Recognizing a Hydrophobic Patch Among Charges on a Burkholderia Core-Binding Domain

A surface that mixes nonpolar and charged side chains asks a binder to exclude water from the former without leaving the latter short of partners. The core-binding (CB) domain-containing protein from Burkholderia posed this problem where a helix gave way to a loop, placing isoleucine and leucine close to lysine, arginine and aspartate. All structures and binding effects described here were computed, not measured, and may be mistaken.

The target sequence was: MTTPVNSSRRDWHPSHARQEVLSARINEGKATFRAVSDEWLGKKRKTWTERHFGEILRMLEADAYPYIGSRPMRSVTAHDVLALMRRVEERGSPSVAIKLRQYVSNVFQYAVITLRADTDPASVLCGSVLNLRRRMLGR

The starting design, a minibinder of 79 residues, was: SDELREAFLKNFFDPDDLEDMGITPTFDEDTKILTLTNPNGTKVFRFNSDGTFSFVDNGNRKATARLDADGDFDFSWAD

In silico complex, binder last:
């Protein structure tokens, strides 16, 4: 029944942290993969089990953020995503590489809809890219 | 109908996000087209009678998204 303390988010007044997030959202050229991914994770956490959330967060922290986390969303290419997948495959974890691509793609889909990206660079790398790779180079 | 549009907004935006992101939504009831505009760009979404929505990205690739049983959208990209 108590009124929320420090209810800037609920009272529609920006906090200092909210102002930083708002600045990044409005300034699309500075919205990084990590920042948008954190937003997406916050929304999805409400629908996932804690174990599932933790699994996805650990995967992004280990296999995506070190390489593309600080990159502006619009600067990340399909080649960048493929490189993430290849690193995971080299560890002998091809099923993890496929999951990584899907979660990176989900972050980009969220970014496209919220006007922080123009395209999803991971979308061209679904199963067809891995199949193409097997047919052309990694035979 | 309005439920699909509400699911779309809830899935991708918290209550204050449109204002915080500077996004102006306009909806055309005749065509079922939602337009989201901010200072840097515009995205146009068509809400289809089959429970999907569709849009064309800046690379001219068509995406269609279907609401799944969990209330999340699954995306399919043409071409």

In the starting model, the binder's Phe8, Phe12, Phe45, Phe53 and Phe75 gathered around the target's Ile113, while its Ile23, Asn38 and Lys43 lay against the target's Leu115. The binder's Asp14, Asp17 and Asp72 formed salt bridges with target lysines. Each trial made one mutation in the template, meaning the best design up to that point, and was judged against it.

The first trial changed aspartate 20 to proline, and predicted binding was much weaker. Asp20, in the binder's second helix, had only grazed the target's Leu22, Arg25 and Ile26, yet the mutant could not be placed on the target with confidence. Proline lacks the amide hydrogen that helical hydrogen bonding requires, so a distorted helix was a likelier cause than any lost contact.

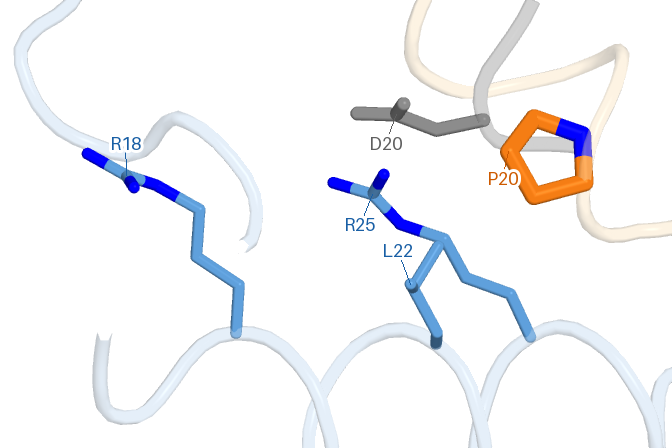
Aspartate 20 to proline near the target's Arg18, Leu22 and Arg25, with the old side chain in gray, the new one in orange and target residues in blue. These views use one predicted model apiece and draw its polar contacts as dashes; the text counts only contacts that most of the models share.

Mutating phenylalanine 12 to valine, in the first helix, was disfavored by the calculation. Like the ring it replaced, the valine rested on the target's Ile113, and its backbone gained a hydrogen bond to the target's Lys43. Other contacts appeared too, including the binder's Phe73 against Ile113, while its Asn58 stopped packing on the target's Asp118. The smaller side chain probably filled the space beside Ile113 less completely.

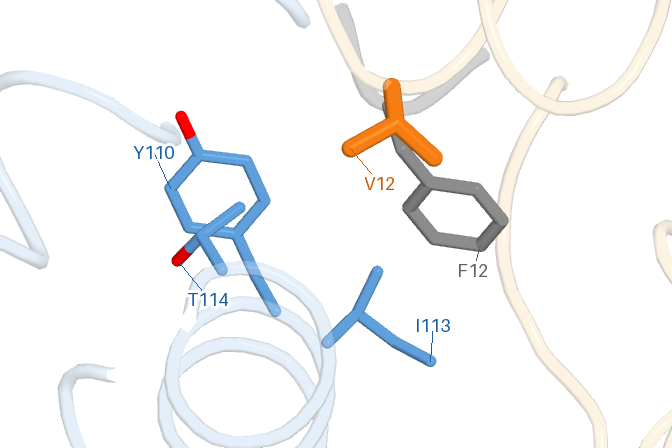
Phenylalanine 12 to valine, with the target's Tyr110, Ile113 and Thr114.

With phenylalanine 12 changed to aspartate, the design was predicted to bind far more weakly. No reliable binding arrangement emerged. A carboxylate is costly to strip of water, and the target's Ile113, on which the ring had packed, could offer it no hydrogen bond in return.

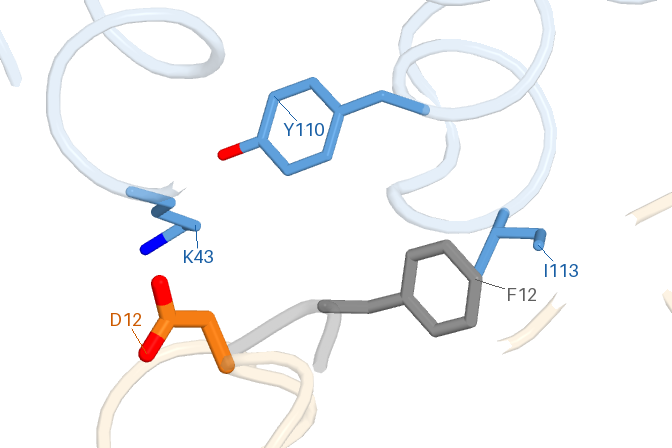
Phenylalanine 12 to aspartate, laid onto the earlier design's pose, with the target's Lys43, Tyr110 and Ile113.

The next trial took glycine 41 to glutamine, and predicted binding was stronger. Glycine, in the third strand, had scarcely reached the target's Leu115. Glutamine packed against that leucine and formed hydrogen bonds to its backbone and to the target's Arg74. A short hydrocarbon stem ending in an amide seemed well suited to this border between nonpolar and polar surface. The binder also shifted, bringing its Trp77 onto the target's Thr119 and its Lys43 into a salt bridge with the target's Asp118, though close to the like charge of Arg74. This design became the template.

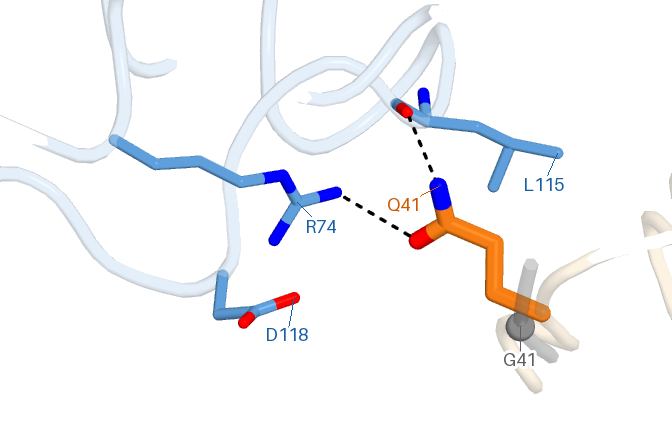
Glycine 41 to glutamine, with the target's Arg74, Leu115 and Asp118.

Leucine 36 to tyrosine, in the second strand, gave weaker predicted binding. Leu36 had packed on the target's Leu115, whereas the tyrosine made no lasting contact with the target. The binder moved, and although it picked up contacts elsewhere, its Asn38 also left Leu115. The longer, rigid side chain apparently did not fit where leucine had.

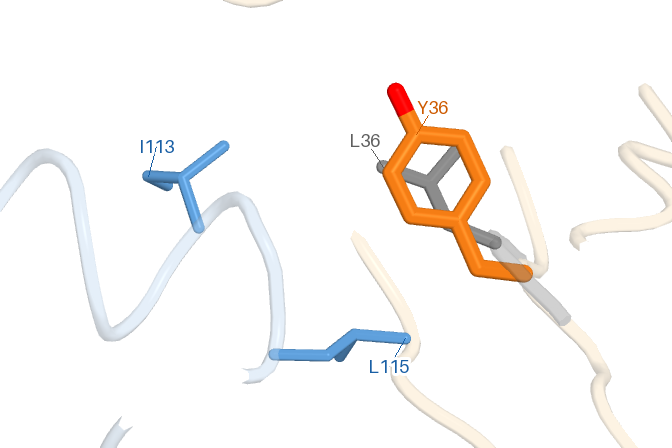
Leucine 36 to tyrosine, with the target's Ile113 and Leu115.

The calculation strongly disfavored leucine 36 to arginine. It yielded no dependable model of the complex. Arginine would have brought both extra length and a charge against the target's Leu115. Together with the tyrosine result, this suggested a preference for a compact nonpolar side chain.

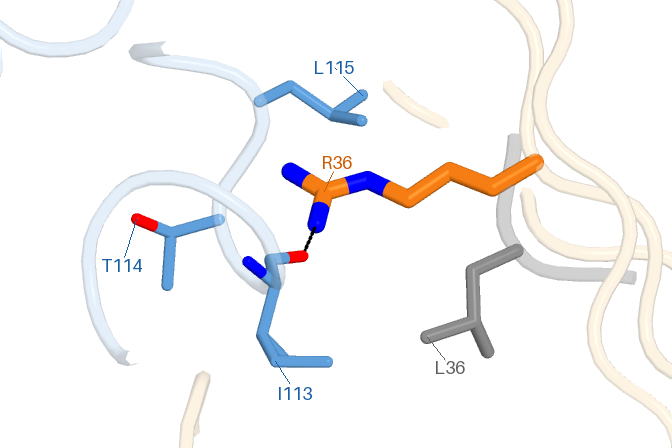
Leucine 36 to arginine, with the target's Ile113, Thr114 and Leu115.

Changing phenylalanine 75 to tyrosine left predicted binding about the same. In a loop near the binder's C terminus, Phe75 had packed on the target's Gln109 and Ile113 and made a backbone hydrogen bond to Gln109. Tyrosine stayed against Gln109 but traded the other contacts for packing on the target's Ser123 and a hydrogen bond to its Asp120. Gains and losses may have balanced, and the template was kept.

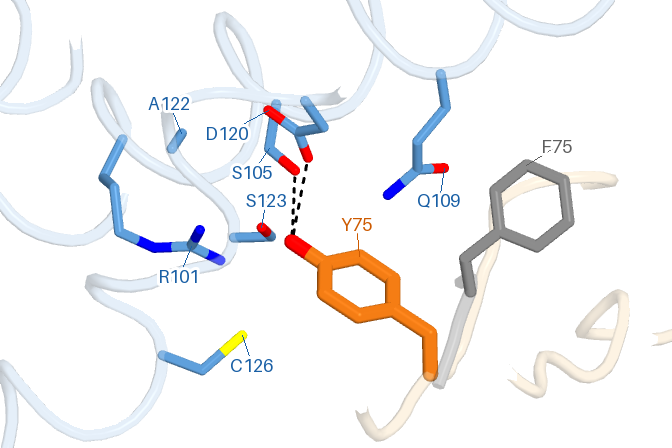
Phenylalanine 75 to tyrosine, with target residues including Gln109, Asp120 and Ser123.

Asparagine 11 to glutamine made no appreciable difference to predicted binding. Both amides, in the first helix, merely brushed the target's Lys43. The extra methylene group found no new partner, and the mutation was not adopted.

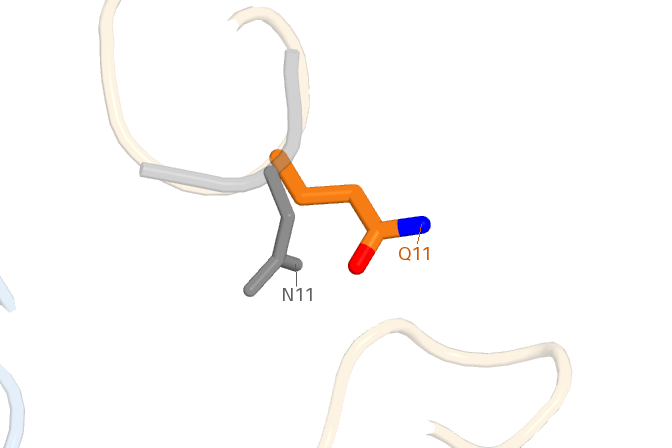
Asparagine 11 to glutamine, with no target residue near enough to be drawn.

Phenylalanine 12 to aspartate was tried again, now in the template carrying Gln41, and predicted binding was far weaker. Here the ring had packed on the target's Tyr110 as well as Ile113, and the mutant again had no trustworthy placement. The contacts of Gln41 evidently could not offset a charge in this nonpolar cluster.

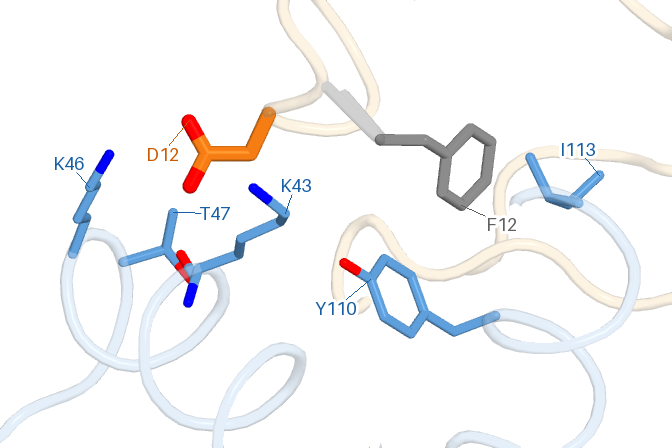
Phenylalanine 12 to aspartate, laid onto the earlier design's pose, with target residues including Lys43, Tyr110 and Ile113.

Phenylalanine 45 to glutamate was heavily disfavored by the calculation. Phe45 had reached from the third strand to the target's Ile113, and the glutamate variant gave no confident complex. As at position 12, the likely cause was an acid standing where a hydrophobic ring had been, which may also have unsettled the binder's own fold.

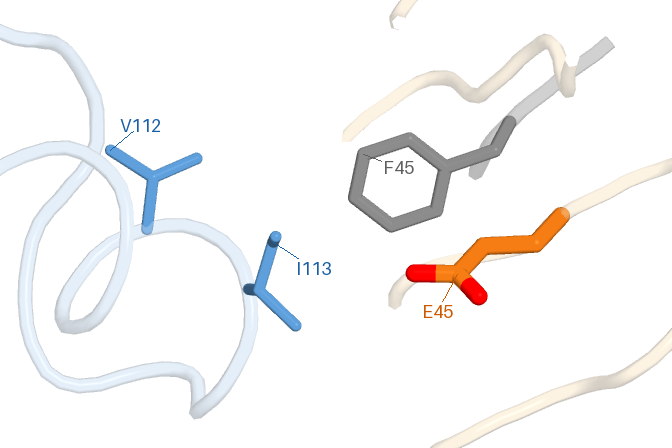
Phenylalanine 45 to glutamate, with the target's Val112 and Ile113.

When phenylalanine 75 was mutated to lysine, predicted binding was essentially unchanged. The lysine kept no steady contact with the target, giving up the ring's hold on Gln109 and Ile113. Meanwhile the binder's Asp72 gained packing and a hydrogen bond with the target's Asn106, which may have compensated. Position 75 thus appeared tolerant, and touching Ile113 did not by itself make a residue indispensable. The template retained its phenylalanine.

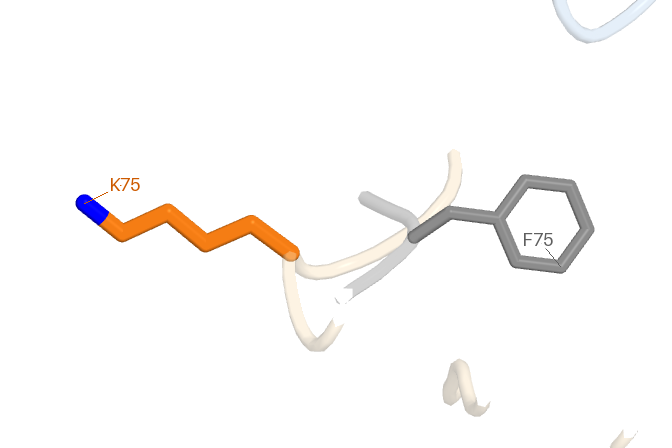
Phenylalanine 75 to lysine, with the old binder laid onto the new pose and no target residue close enough to be drawn.

The variant with glutamate 19 changed to tyrosine was predicted to bind more weakly. Neither side chain, in the second helix, made a consistent contact with the target, so the contacts did not explain the result. An effect on the helix or on the binder's net charge was possible.

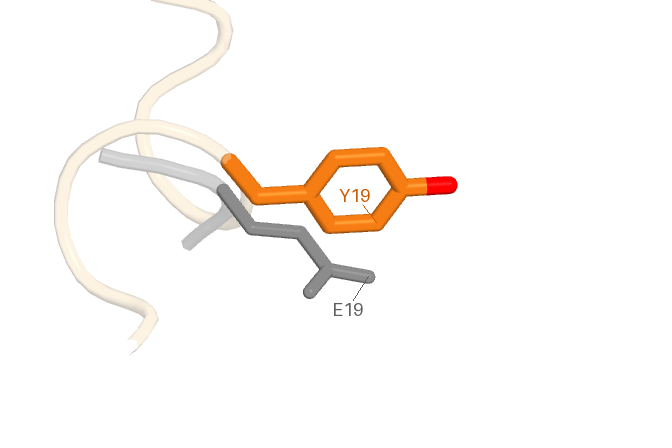
Glutamate 19 to tyrosine, with no target residue within drawing range.

Aspartate 17 to phenylalanine, in the same helix, made predicted binding much weaker. Asp17 had formed a salt bridge with the target's Lys43, while the ring only skimmed the target's Glu39, Thr114 and Arg116. The binder shifted, and its Phe12 came off the target's Ile113. The salt bridge had probably helped hold the nonpolar contacts in register, and a hydrophobic group had little to gain among these polar neighbors.

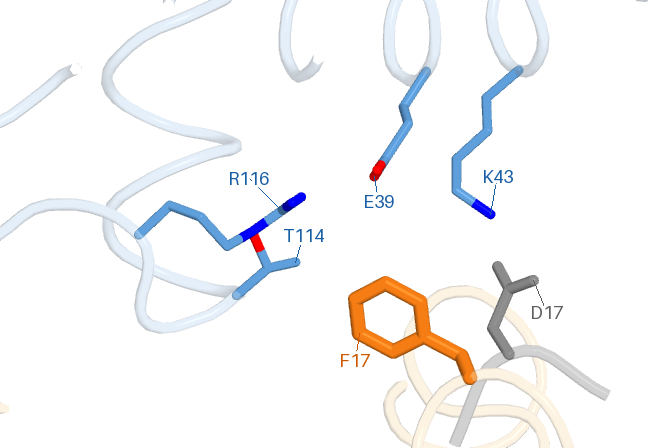
Aspartate 17 to phenylalanine, with the target's Glu39, Lys43, Thr114 and Arg116.

For phenylalanine 8 to leucine, the prediction was far weaker binding. Phe8, in the first helix, had packed on the target's Ile113, but leucine made no stable contact. Hydrophobicity alone seemed insufficient without the ring's reach. The salt bridge between the binder's Lys43 and the target's Asp118 also disappeared, but it had been lost without penalty in both position 75 variants and was an unlikely cause.

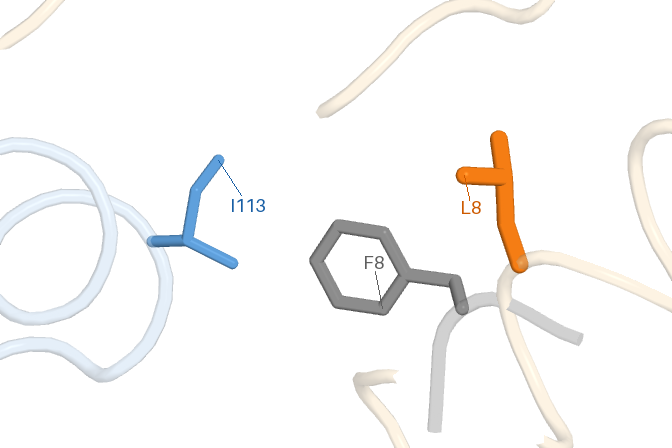
Phenylalanine 8 to leucine, with the target's Ile113.

With asparagine 60 mutated to arginine, the design was predicted to bind much more tightly. Neither residue, in the fifth strand, touched the target steadily, and the contacts gave no explanation for so large a gain. Arginine might have steadied the strand or improved the overall electrostatics, but this remained conjecture. The design, now carrying Gln41 and Arg60, became the template.

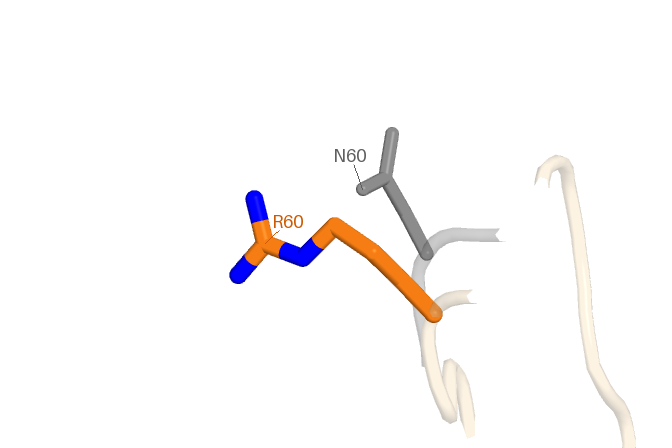
Asparagine 60 to arginine, with no target residue close enough to be drawn.

Tryptophan 77 to phenylalanine was strongly disfavored by the calculation. From the C-terminal loop, Trp77 had spanned the target's Thr119, Asp120 and Ser123, whereas phenylalanine reached only Ser123. Backbone hydrogen bonds from the binder's Asp70 to the target's Lys44, and from its Phe75 to the target's Gln109, were also lost. The broad indole had probably anchored this end of the binder in a way the smaller ring could not.

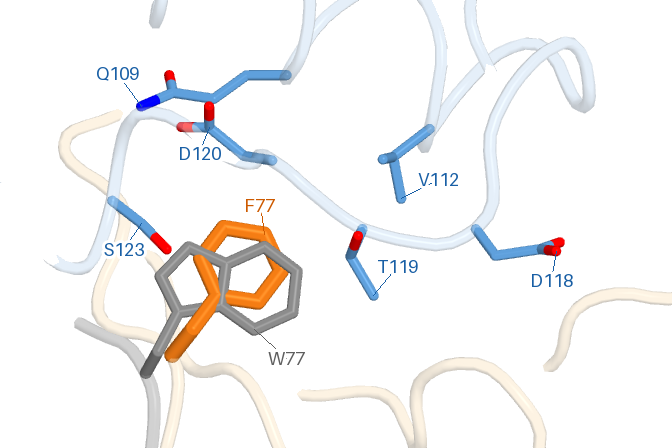
Tryptophan 77 to phenylalanine, with target residues including Thr119, Asp120 and Ser123.

The best design overall combined glycine 41 to glutamine with asparagine 60 to arginine. Its interface was modelled with confidence, and its predicted binding was much stronger than that of the starting design.

Its sequence was: SDELREAFLKNFFDPDDLEDMGITPTFDEDTKILTLTNPNQTKVFRFNSDGTFSFVDNGRRKATARLDADGDFDFSWAD

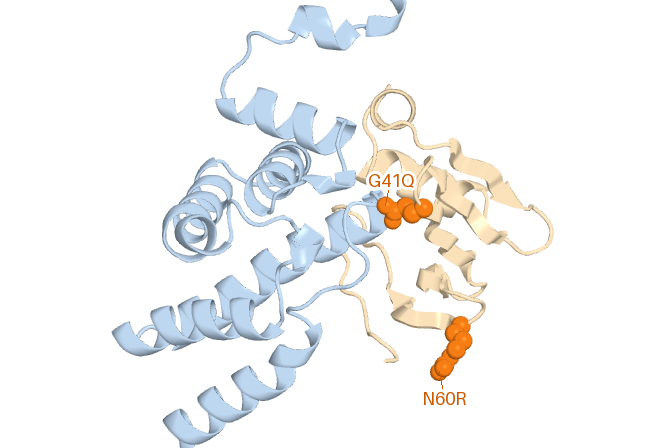
The whole final complex, with the target in pale blue, the binder in pale orange and the side chains that differ from the start as orange spheres.

Taken together, the predictions favored a closely fitted nonpolar center with polar partners at its rim. Around the target's Ile113, they favored phenylalanine at binder positions 8, 12 and 45. Against the target's Leu115, they favored a compact leucine at binder position 36 and a glutamine at 41, which in the final model also hydrogen-bonded to the target's Glu28 and Arg74. At the edges, they favored aspartate at binder position 17, paired with the target's Lys43 and Arg25, and tryptophan at 77, lying across the target's Thr119, Asp120 and Ser123. Arginine at binder position 60 was strongly favored for reasons the contacts did not reveal, while positions 11 and 75 tolerated the substitutions tried.

The changes to avoid, according to the predictions, were charges at binder positions 12, 36 and 45, smaller side chains at 8, 12 and 77, aromatic rings at 17, 19 and 36, and proline at position 20 within the second helix.